Designing a minibinder against the toluene monooxygenase ferredoxin subunit

The target is the ferredoxin subunit of a toluene monooxygenase system from Burkholderiales, and the starting design is a helical minibinder of 64 residues. Nothing here is measured: every structure and every effect on binding is a model's prediction.

Target sequence: MNCEQAHSADAEWAIASPVPIGDLKFPLRVKIGDETIVIHRTKAGFRAVDRGCPHQGASWTQGDLIMNESMIKCPLHAFTFRLSDGKGVNCPGFRIKVFDVRETDGLLYVRIPKKVVVKDA

Starting design: GFDEIMKKLSIKQLAELPIYIWLEGEEFAEENGLNFDDKHDKEAHYKTMKWMYEKYPKEFEALL

Modelled complex:
């Protein structure tokens, strides 16, 4: 028995939508497996975050991009997170999930970490 | 002072501080080896917030 299945922690690219990017409306909310993901289109590219603010669950489809589109601000209580790493700026200890996004052949893909498979001896 | 005003301010009110103040606080914490993002590190949070208040007392007081 080999437990090297720890390689399953590698990320996997999943299609965000079968619809071409030019026909999509942003911010885009999609479900990929167990993840609900919101994608914003910015001047610097696409930015993907989890479904909503960790404080009271406001959807990131309603979030405001600020600080030259480097942060997303919750409309309910102004909690603000860096899009690069998901860290709360004005709410230390809070964090959101952020996901890598890529465009391939006019379609969007989101990088979803694979589950870690642990096999008992 | 700082201890008094922090008893009056909620987390929601503190979030309304201008973002540049929060960024300066993060820089102070990093320069001083304080883990400001660790919610279990009460000392790092206290020292960083106190430093921010001492530099920007009017901005904190405006939140009341």
């Amino acid at each position: 028995m080999n437990c090297e299945q720890a390689h399953s922690a590698d990320a996997e690219w999943a299609i965000a939508s079968p619809v071409p990017i030019g026909d999509l409306k942003f911010p885009l909310r999609v479900k990929i497996g167990d993840e609900t993901i919101v994608i914003h289109r910015t001047k610097a590219g696409f930015r993907a975050v989890d479904r909503g603010c960790p404080h009271q669950g406001a959807s990131w489809t309603q979030g405001d991009l600020i600080m030259n589109e480097s942060m997303i601000k919750c409309p309910l209580h102004a909690f603000t997170f860096r899009l690069s790493d998901g860290k709360g700026v004005n709410c230390p200890g809070f964090r959101i999930k952020v996901f890598d996004v890529r465009e391939t052949d006019g379609l969007l893909y989101v990088r979803i970490p694979k589950k870690v498979v642990v096999k008992d001896a | 002072g700082f201890d008094e005003i922090m008893k009056k301010l909620s987390i929601k009110q503190l979030a309304e501080l201008p973002i540049y103040i929060w960024l300066e606080g993060e820089e102070f914490a990093e320069e001083n080896g304080l883990n400001f993002d660790d919610k279990h590190d009460k000392e790092a949070h206290y020292k960083t917030m106190k430093w921010m208040y001492e530099k920007y007392p009017k901005e904190f007081e405006a939140l009341l």

The binder sits on the target through two helices and a loop. On helix 2, Ile11 and Ala15 rest on the target's Phe79, and Lys12 lies against its His55 and His77. On helix 3, Ile19, Trp22 and Leu23 cover a patch that includes the target's Met71, Val89 and Asn90, while Glu26 pairs with its Arg82 and Lys87. In the binder's loop, Phe36 touches the target's Pro92, and Asp37 engages its Gly93 and Arg95.

Each candidate is made from the best design so far, called the baseline, and compared with it. Mutations are always in the binder.

1. The sequence containing alanine 15 to proline, glutamate 16 to aspartate and glutamate 26 to isoleucine is predicted to bind the target more loosely. In the baseline, Ala15 touches the target's Phe79, Glu16 grazes its Ala78, and Glu26 forms salt bridges to its Arg82 and Lys87. The candidate has no reliable pose, so its contacts cannot be read and no single mutation can be blamed. The baseline stays.

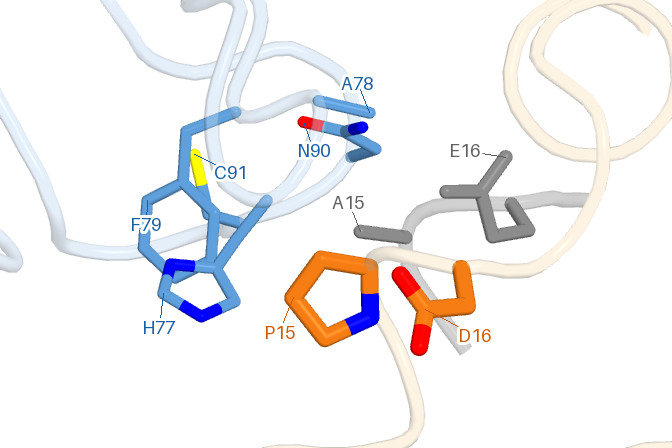
Alanine 15 to proline and glutamate 16 to aspartate near the target's Ala78, Phe79 and Asn90, with old side chains gray, new ones orange and target residues blue. Throughout, dashed lines are the polar contacts of just the one model drawn; the text follows the consensus of the predictions, so the two can differ.

2. With lysine 12 to asparagine, binding rises in the model. The lysine on helix 2 simply lies against the target's His55 and His77. Asparagine keeps the contact with His77 and forms a hydrogen bond to His55, which suggests that a short, neutral amide suits these histidines better than a long, flexible cation. Asn12 is carried forward.

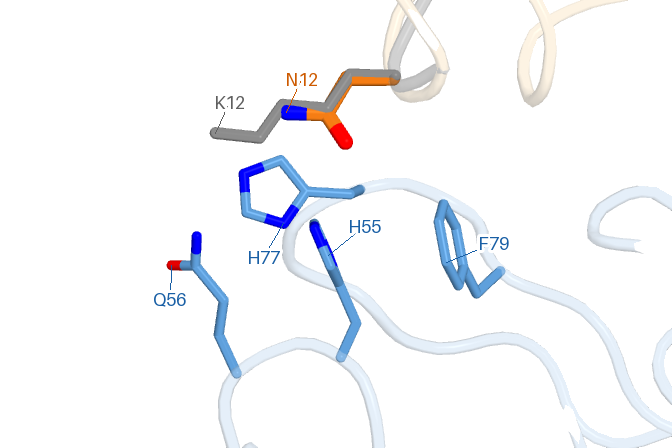
Lysine 12 to asparagine beside the target's His55 and His77.

3. Modeled next is alanine 15 to proline alone, and it appears to impair binding severely. Ala15 rests on the target's Phe79 and hydrogen-bonds through its backbone to the target's Asn90. Proline restricts the backbone and lacks an amide hydrogen, which this version of the binder may not accommodate. With no dependable pose, that remains a guess, and the mutation is dropped.

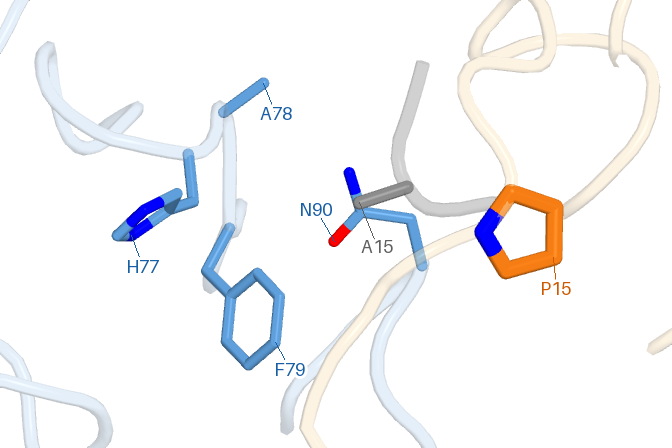
Alanine 15 to proline, laid onto the earlier design's pose, near the target's Phe79 and Asn90.

4. The candidate carrying aspartate 37 to valine is expected to bind more loosely. Valine keeps the backbone-to-backbone hydrogen bond between the binder's loop and the target's Gly93. It loses the side-chain hydrogen bond to that glycine and the salt bridge to the target's Arg95, probably because a hydrocarbon has nothing to offer either partner. Asp37 stays.

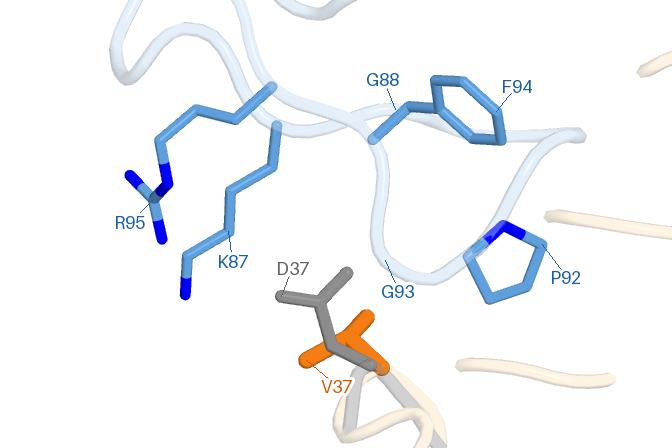
Aspartate 37 to valine beside the target's Gly93 and Arg95.

5. On changing tryptophan 22 to tyrosine, predicted binding drops. From helix 3, tryptophan spans the target's Val89, Asn90 and Pro92. Tyrosine no longer reaches Pro92, and the binder's Leu23 also slips off Val89. The smaller ring or its polar hydroxyl could be responsible, and this comparison cannot separate the two. The baseline is unchanged.

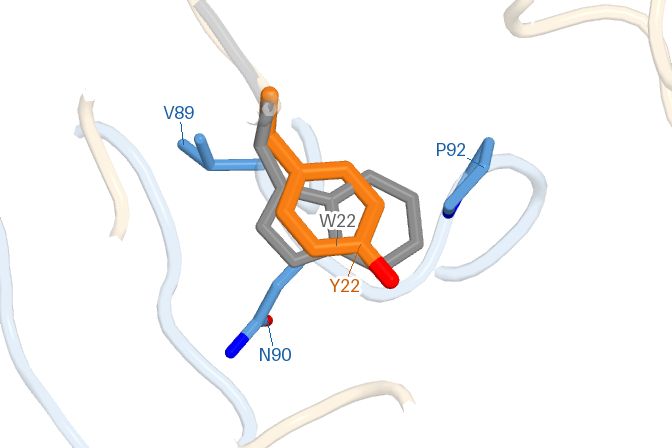
Tryptophan 22 to tyrosine over the target's Val89, Asn90 and Pro92.

6. Here glutamate 26 to leucine, phenylalanine 36 to tryptophan and histidine 45 to glutamine are modeled together, and they appear to enhance binding. Leu26 gives up the salt bridge to the target's Arg82 and only brushes its Val89, but the binder's Glu30 now pairs with Arg82 and Lys87. Trp36 stays on the target's Pro92 and adds hydrogen bonds to the backbone of its Gly88 and Gly93. Gln45 on helix 4 also reaches Pro92, whereas histidine had no lasting contact. These gains seem to outweigh the loss of Asn12's hydrogen bond and of some packing by the binder's Ile19. All three mutations enter the baseline, with the credit shared.

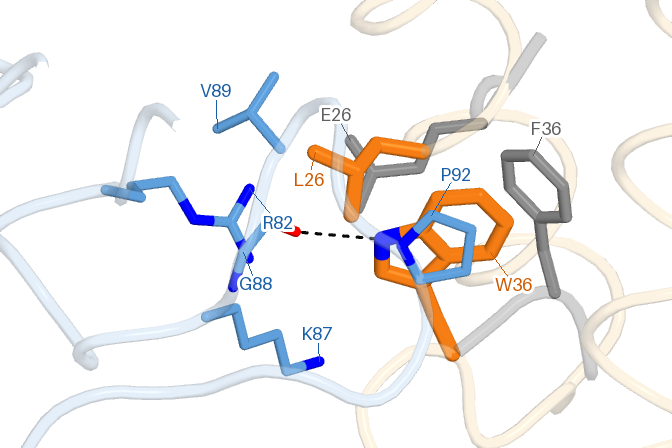
Phenylalanine 36 to tryptophan and glutamate 26 to leucine near the target's Arg82, Gly88, Val89 and Pro92.

7. The sequence containing isoleucine 11 to methionine, asparagine 12 to glutamate and leucine 23 to arginine is computed to bind less tightly. Met11 keeps the target's Phe79 but misses its Phe94, and Glu12 gains a hydrogen bond to its His55. Arg23 trades the target's Val89 for Met67, bringing a charge to a nonpolar patch, and the binder's Met49 leaves the target's Pro92. Poorer packing may be the cost, but no mutation is isolated and none is kept.

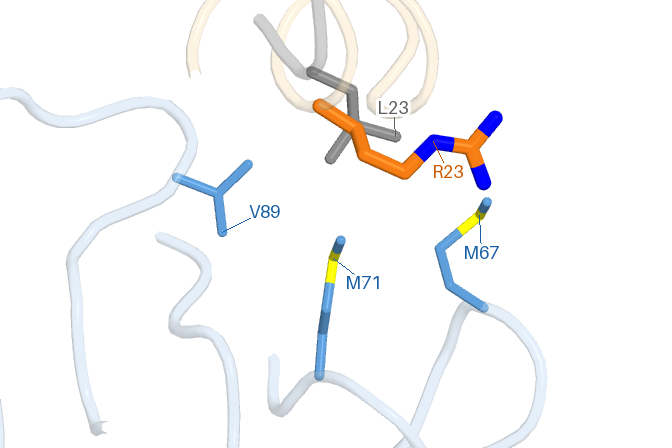
Leucine 23 to arginine near the target's Met67, Met71 and Val89.

8. With tryptophan 22 to phenylalanine, leucine 26 to tyrosine and glutamate 30 to arginine, binding falls steeply in the model. All three lie on helix 3, and the candidate finds no convincing pose. Arginine would put a positive charge where Glu30 pairs with the target's Arg82 and Lys87. Repulsion is therefore plausible, though either ring change could also contribute. The baseline stands.

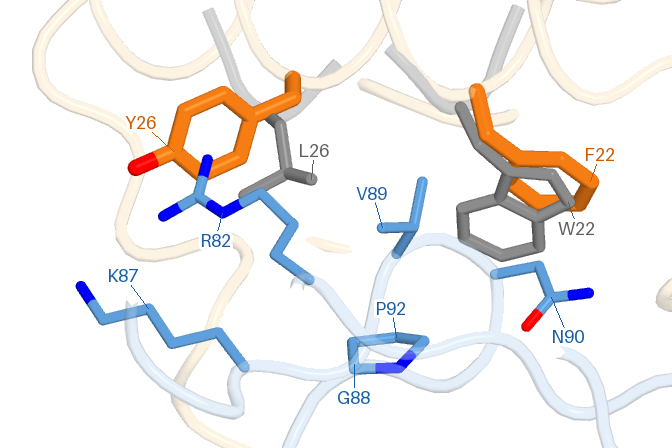
Tryptophan 22 to phenylalanine and leucine 26 to tyrosine near the target's Arg82, Val89 and Pro92.

9. Glutamate 30 to leucine is modeled by itself, and it appears to weaken binding greatly. The salt bridges to the target's Arg82 and Lys87 vanish, and leucine finds no stable partner. Neither a new bridge from the binder's Asp37 to Lys87 nor the removal of a like charge near the target's Asp85 makes up the loss. This position seems to need its acid, and Glu30 is retained.

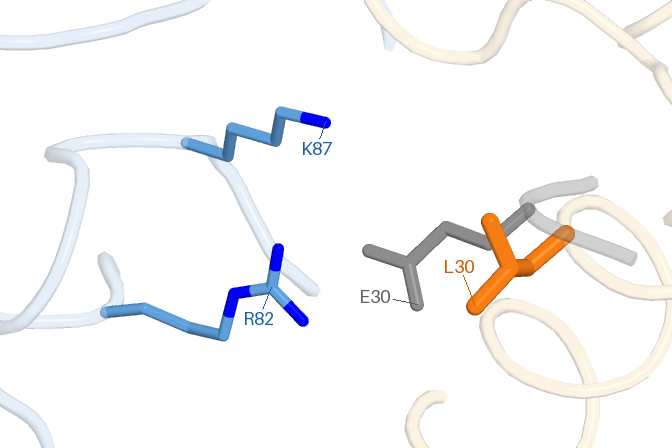
Glutamate 30 to leucine facing the target's Arg82 and Lys87.

10. The candidate with isoleucine 11 to leucine is predicted to bind about as tightly as the baseline. Isoleucine sits against the target's Phe79 and Phe94, while leucine only skims them. Close packing at this spot on helix 2 apparently adds little, at least between these two isomers. Ile11 stays.

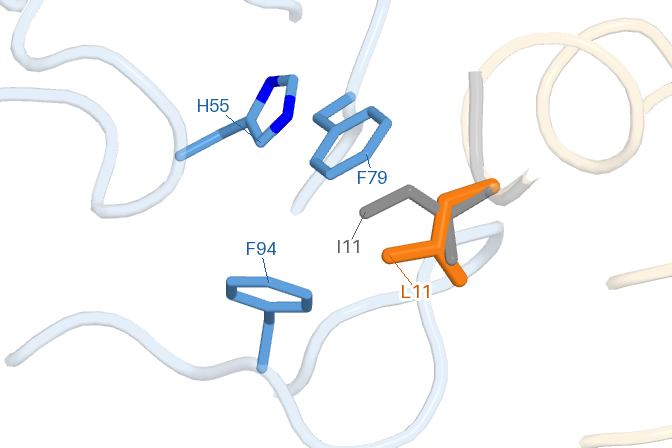
Isoleucine 11 to leucine beside the target's Phe79 and Phe94.

11. After aspartate 37 to asparagine, modeled binding drops. Asparagine has nearly the same shape and still lies against the target's Lys87, but the salt bridge to its Arg95 is gone. Together with the valine result, this points to the negative charge as what matters at this loop position. Asp37 is kept.

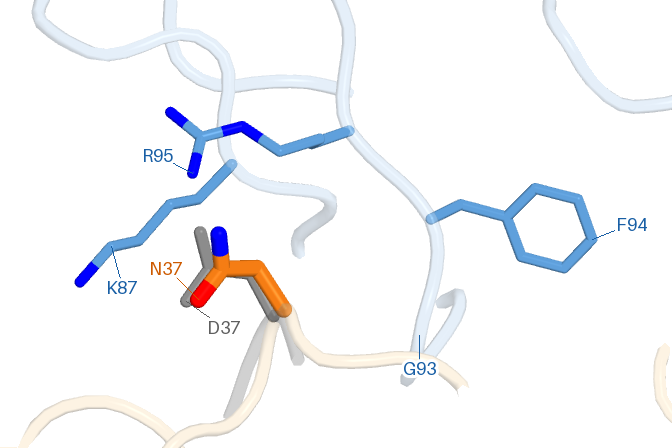
Aspartate 37 to asparagine near the target's Lys87 and Arg95.

12. The mutation modeled now is isoleucine 19 to lysine, and it appears to impair binding heavily. Isoleucine rests on the target's Val89, whereas lysine leaves it and makes only glancing contact with the target's Ile66, Thr80 and Asn90. A charged group is probably costly in this largely nonpolar area under helix 3. The baseline keeps Ile19.

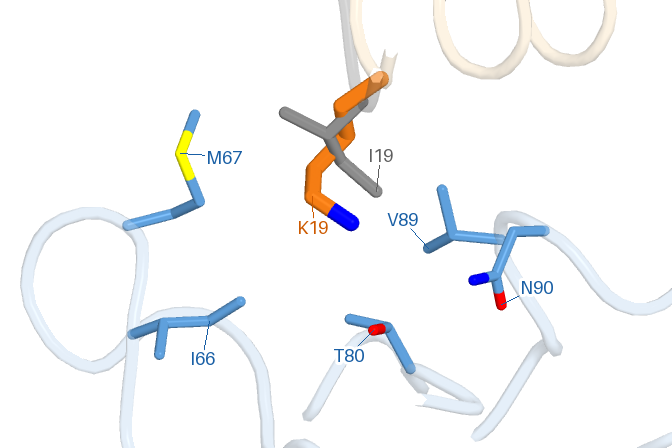
Isoleucine 19 to lysine among the target's Ile66, Thr80, Val89 and Asn90.

13. The sequence containing tryptophan 22 to phenylalanine alone is predicted to bind more tightly. Like tyrosine earlier, phenylalanine holds the target's Val89 and Asn90 and gives up its Pro92, and the binder's Leu23 again leaves Val89. This time, however, the binder's Leu14 settles on Pro92 and its Ala15 on Asn90. The lack of a hydroxyl may help, or the binder's Trp36 and Gln45 may now cover Pro92 well enough to allow a smaller ring. Phe22 is carried forward.

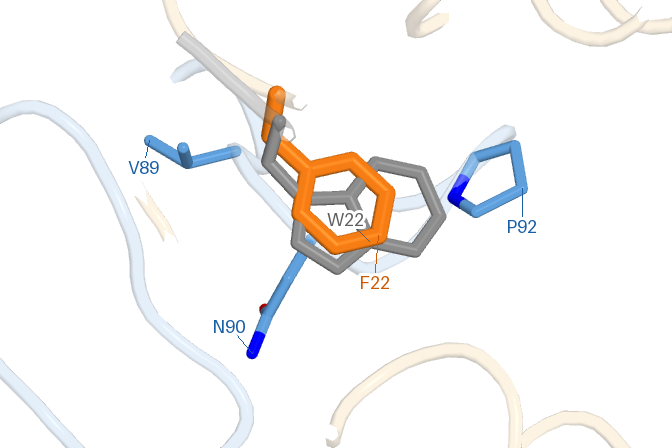
Tryptophan 22 to phenylalanine over the target's Val89, Asn90 and Pro92.

14. With alanine 15 to proline on the present baseline, predicted binding rises. Proline loses the backbone hydrogen bond to the target's Asn90 but packs against that residue, Phe79 and now Ala78. The binder's Asn12 regains its hydrogen bond to the target's His55, and its Trp36 adds one to the backbone of the target's Val89. The same mutation fared very badly in candidate 3, so the intervening changes presumably let the binder seat the rigid ring. Pro15 joins the baseline.

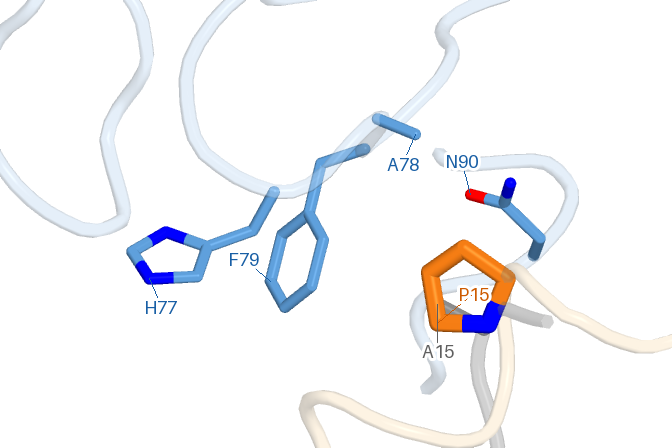
Alanine 15 to proline against the target's Ala78, Phe79 and Asn90.

15. Isoleucine 19 to leucine, once modeled, appears to leave binding essentially unaffected. The side chain shifts from the target's Val89 and Asn90 to its Met67, and the binder's Ile11 picks up the target's Phe94. Set beside the lysine result, this suggests that position 19 needs nonpolar character more than an exact shape. Ile19 remains.

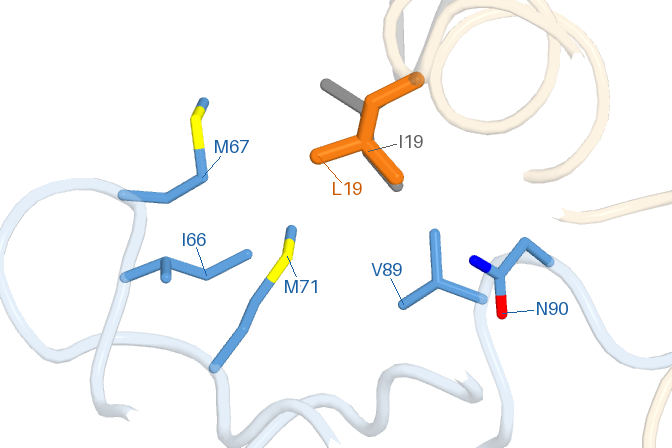
Isoleucine 19 to leucine near the target's Met67, Val89 and Asn90.

16. The candidate carrying tryptophan 36 to tyrosine is expected to bind with about the same tightness. Tyrosine loses the hydrogen bond to the target's Gly88, but keeps those to the backbone of Val89 and Gly93 and still covers Pro92. The binder's Gln45 gains a contact with Gly93. Either aromatic ring with a hydrogen-bond donor seems to serve, and Trp36 stays.

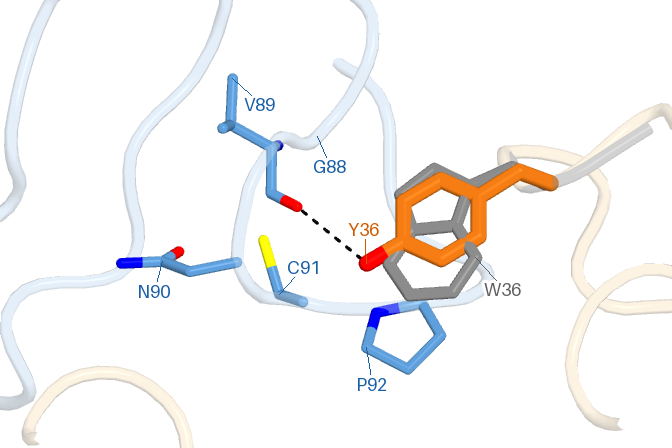
Tryptophan 36 to tyrosine beside the target's Gly88, Val89 and Pro92.

17. With leucine 26 to glutamate, tryptophan 36 to phenylalanine and glutamine 45 to histidine, binding drops sharply in the model. This reverses candidate 6, and no trustworthy pose results. In the baseline, Leu26 lies on the target's Val89, Gln45 on its Pro92, and Trp36 donates a side-chain hydrogen bond that phenylalanine cannot. The later design seems to depend on this group, though its members remain unseparated. The baseline is unchanged.

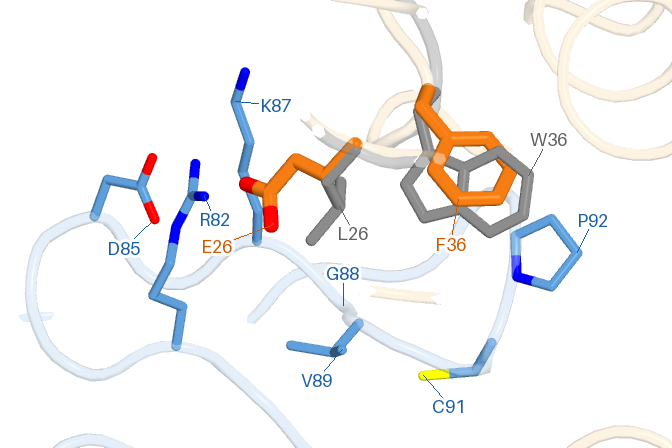
Tryptophan 36 to phenylalanine and leucine 26 to glutamate, laid onto the earlier design's pose, near the target's Arg82, Val89 and Pro92.

18. Asparagine 12 to threonine is modeled, and it appears to make little difference to binding. Threonine stays against the target's His77 without the hydrogen bond to His55, while the binder's Ile11 gains contact with the target's Phe94. That hydrogen bond thus looks dispensable, and the earlier gain here may owe more to removing lysine. Asn12 is retained.

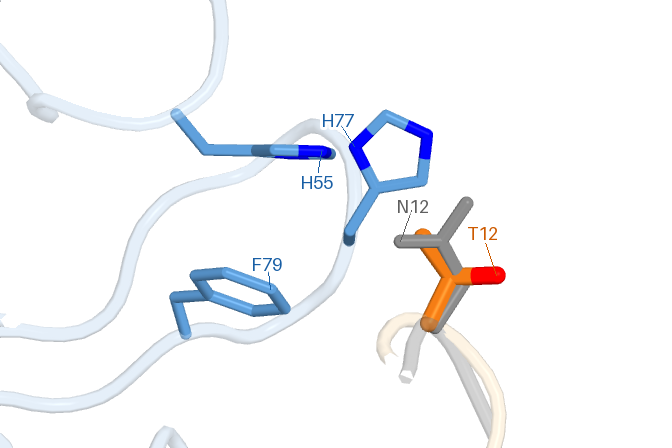
Asparagine 12 to threonine beside the target's His55 and His77.

The best design overall is candidate 14, which differs from the start by Asn12, Pro15, Phe22, Leu26, Trp36 and Gln45. It has a confidently modeled interface and is predicted to bind far better than the starting design.

Final design: GFDEIMKKLSINQLPELPIYIFLEGLEFAEENGLNWDDKHDKEAQYKTMKWMYEKYPKEFEALL

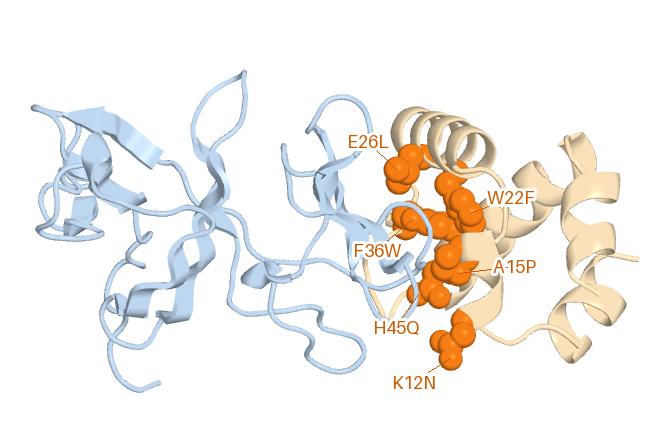
The whole final complex, with the target pale blue, the binder pale orange and the side chains that differ from the start as orange spheres.

The predictions favor a nonpolar center flanked by acids. Binder position 19 should be aliphatic, and it lies with Phe22 and Leu26 over the target's Val89. Glutamate at binder position 30 meets the target's Arg82 and Lys87, and aspartate at 37 meets its Arg95. At binder position 36, tryptophan or tyrosine covers the target's Pro92 and hydrogen-bonds to the nearby backbone, with Gln45 alongside. On the binder's helix 2, the model prefers a small, neutral polar residue at 12 and accepts isoleucine or leucine at 11.

The changes to avoid are lysine at binder position 19, loss of either acid, and joint reversal of positions 26, 36 and 45. Tyrosine at 22 is disfavored in the one setting tried. Proline at 15 is favored only with the later changes in place, so a mutation should be judged again when its surroundings change.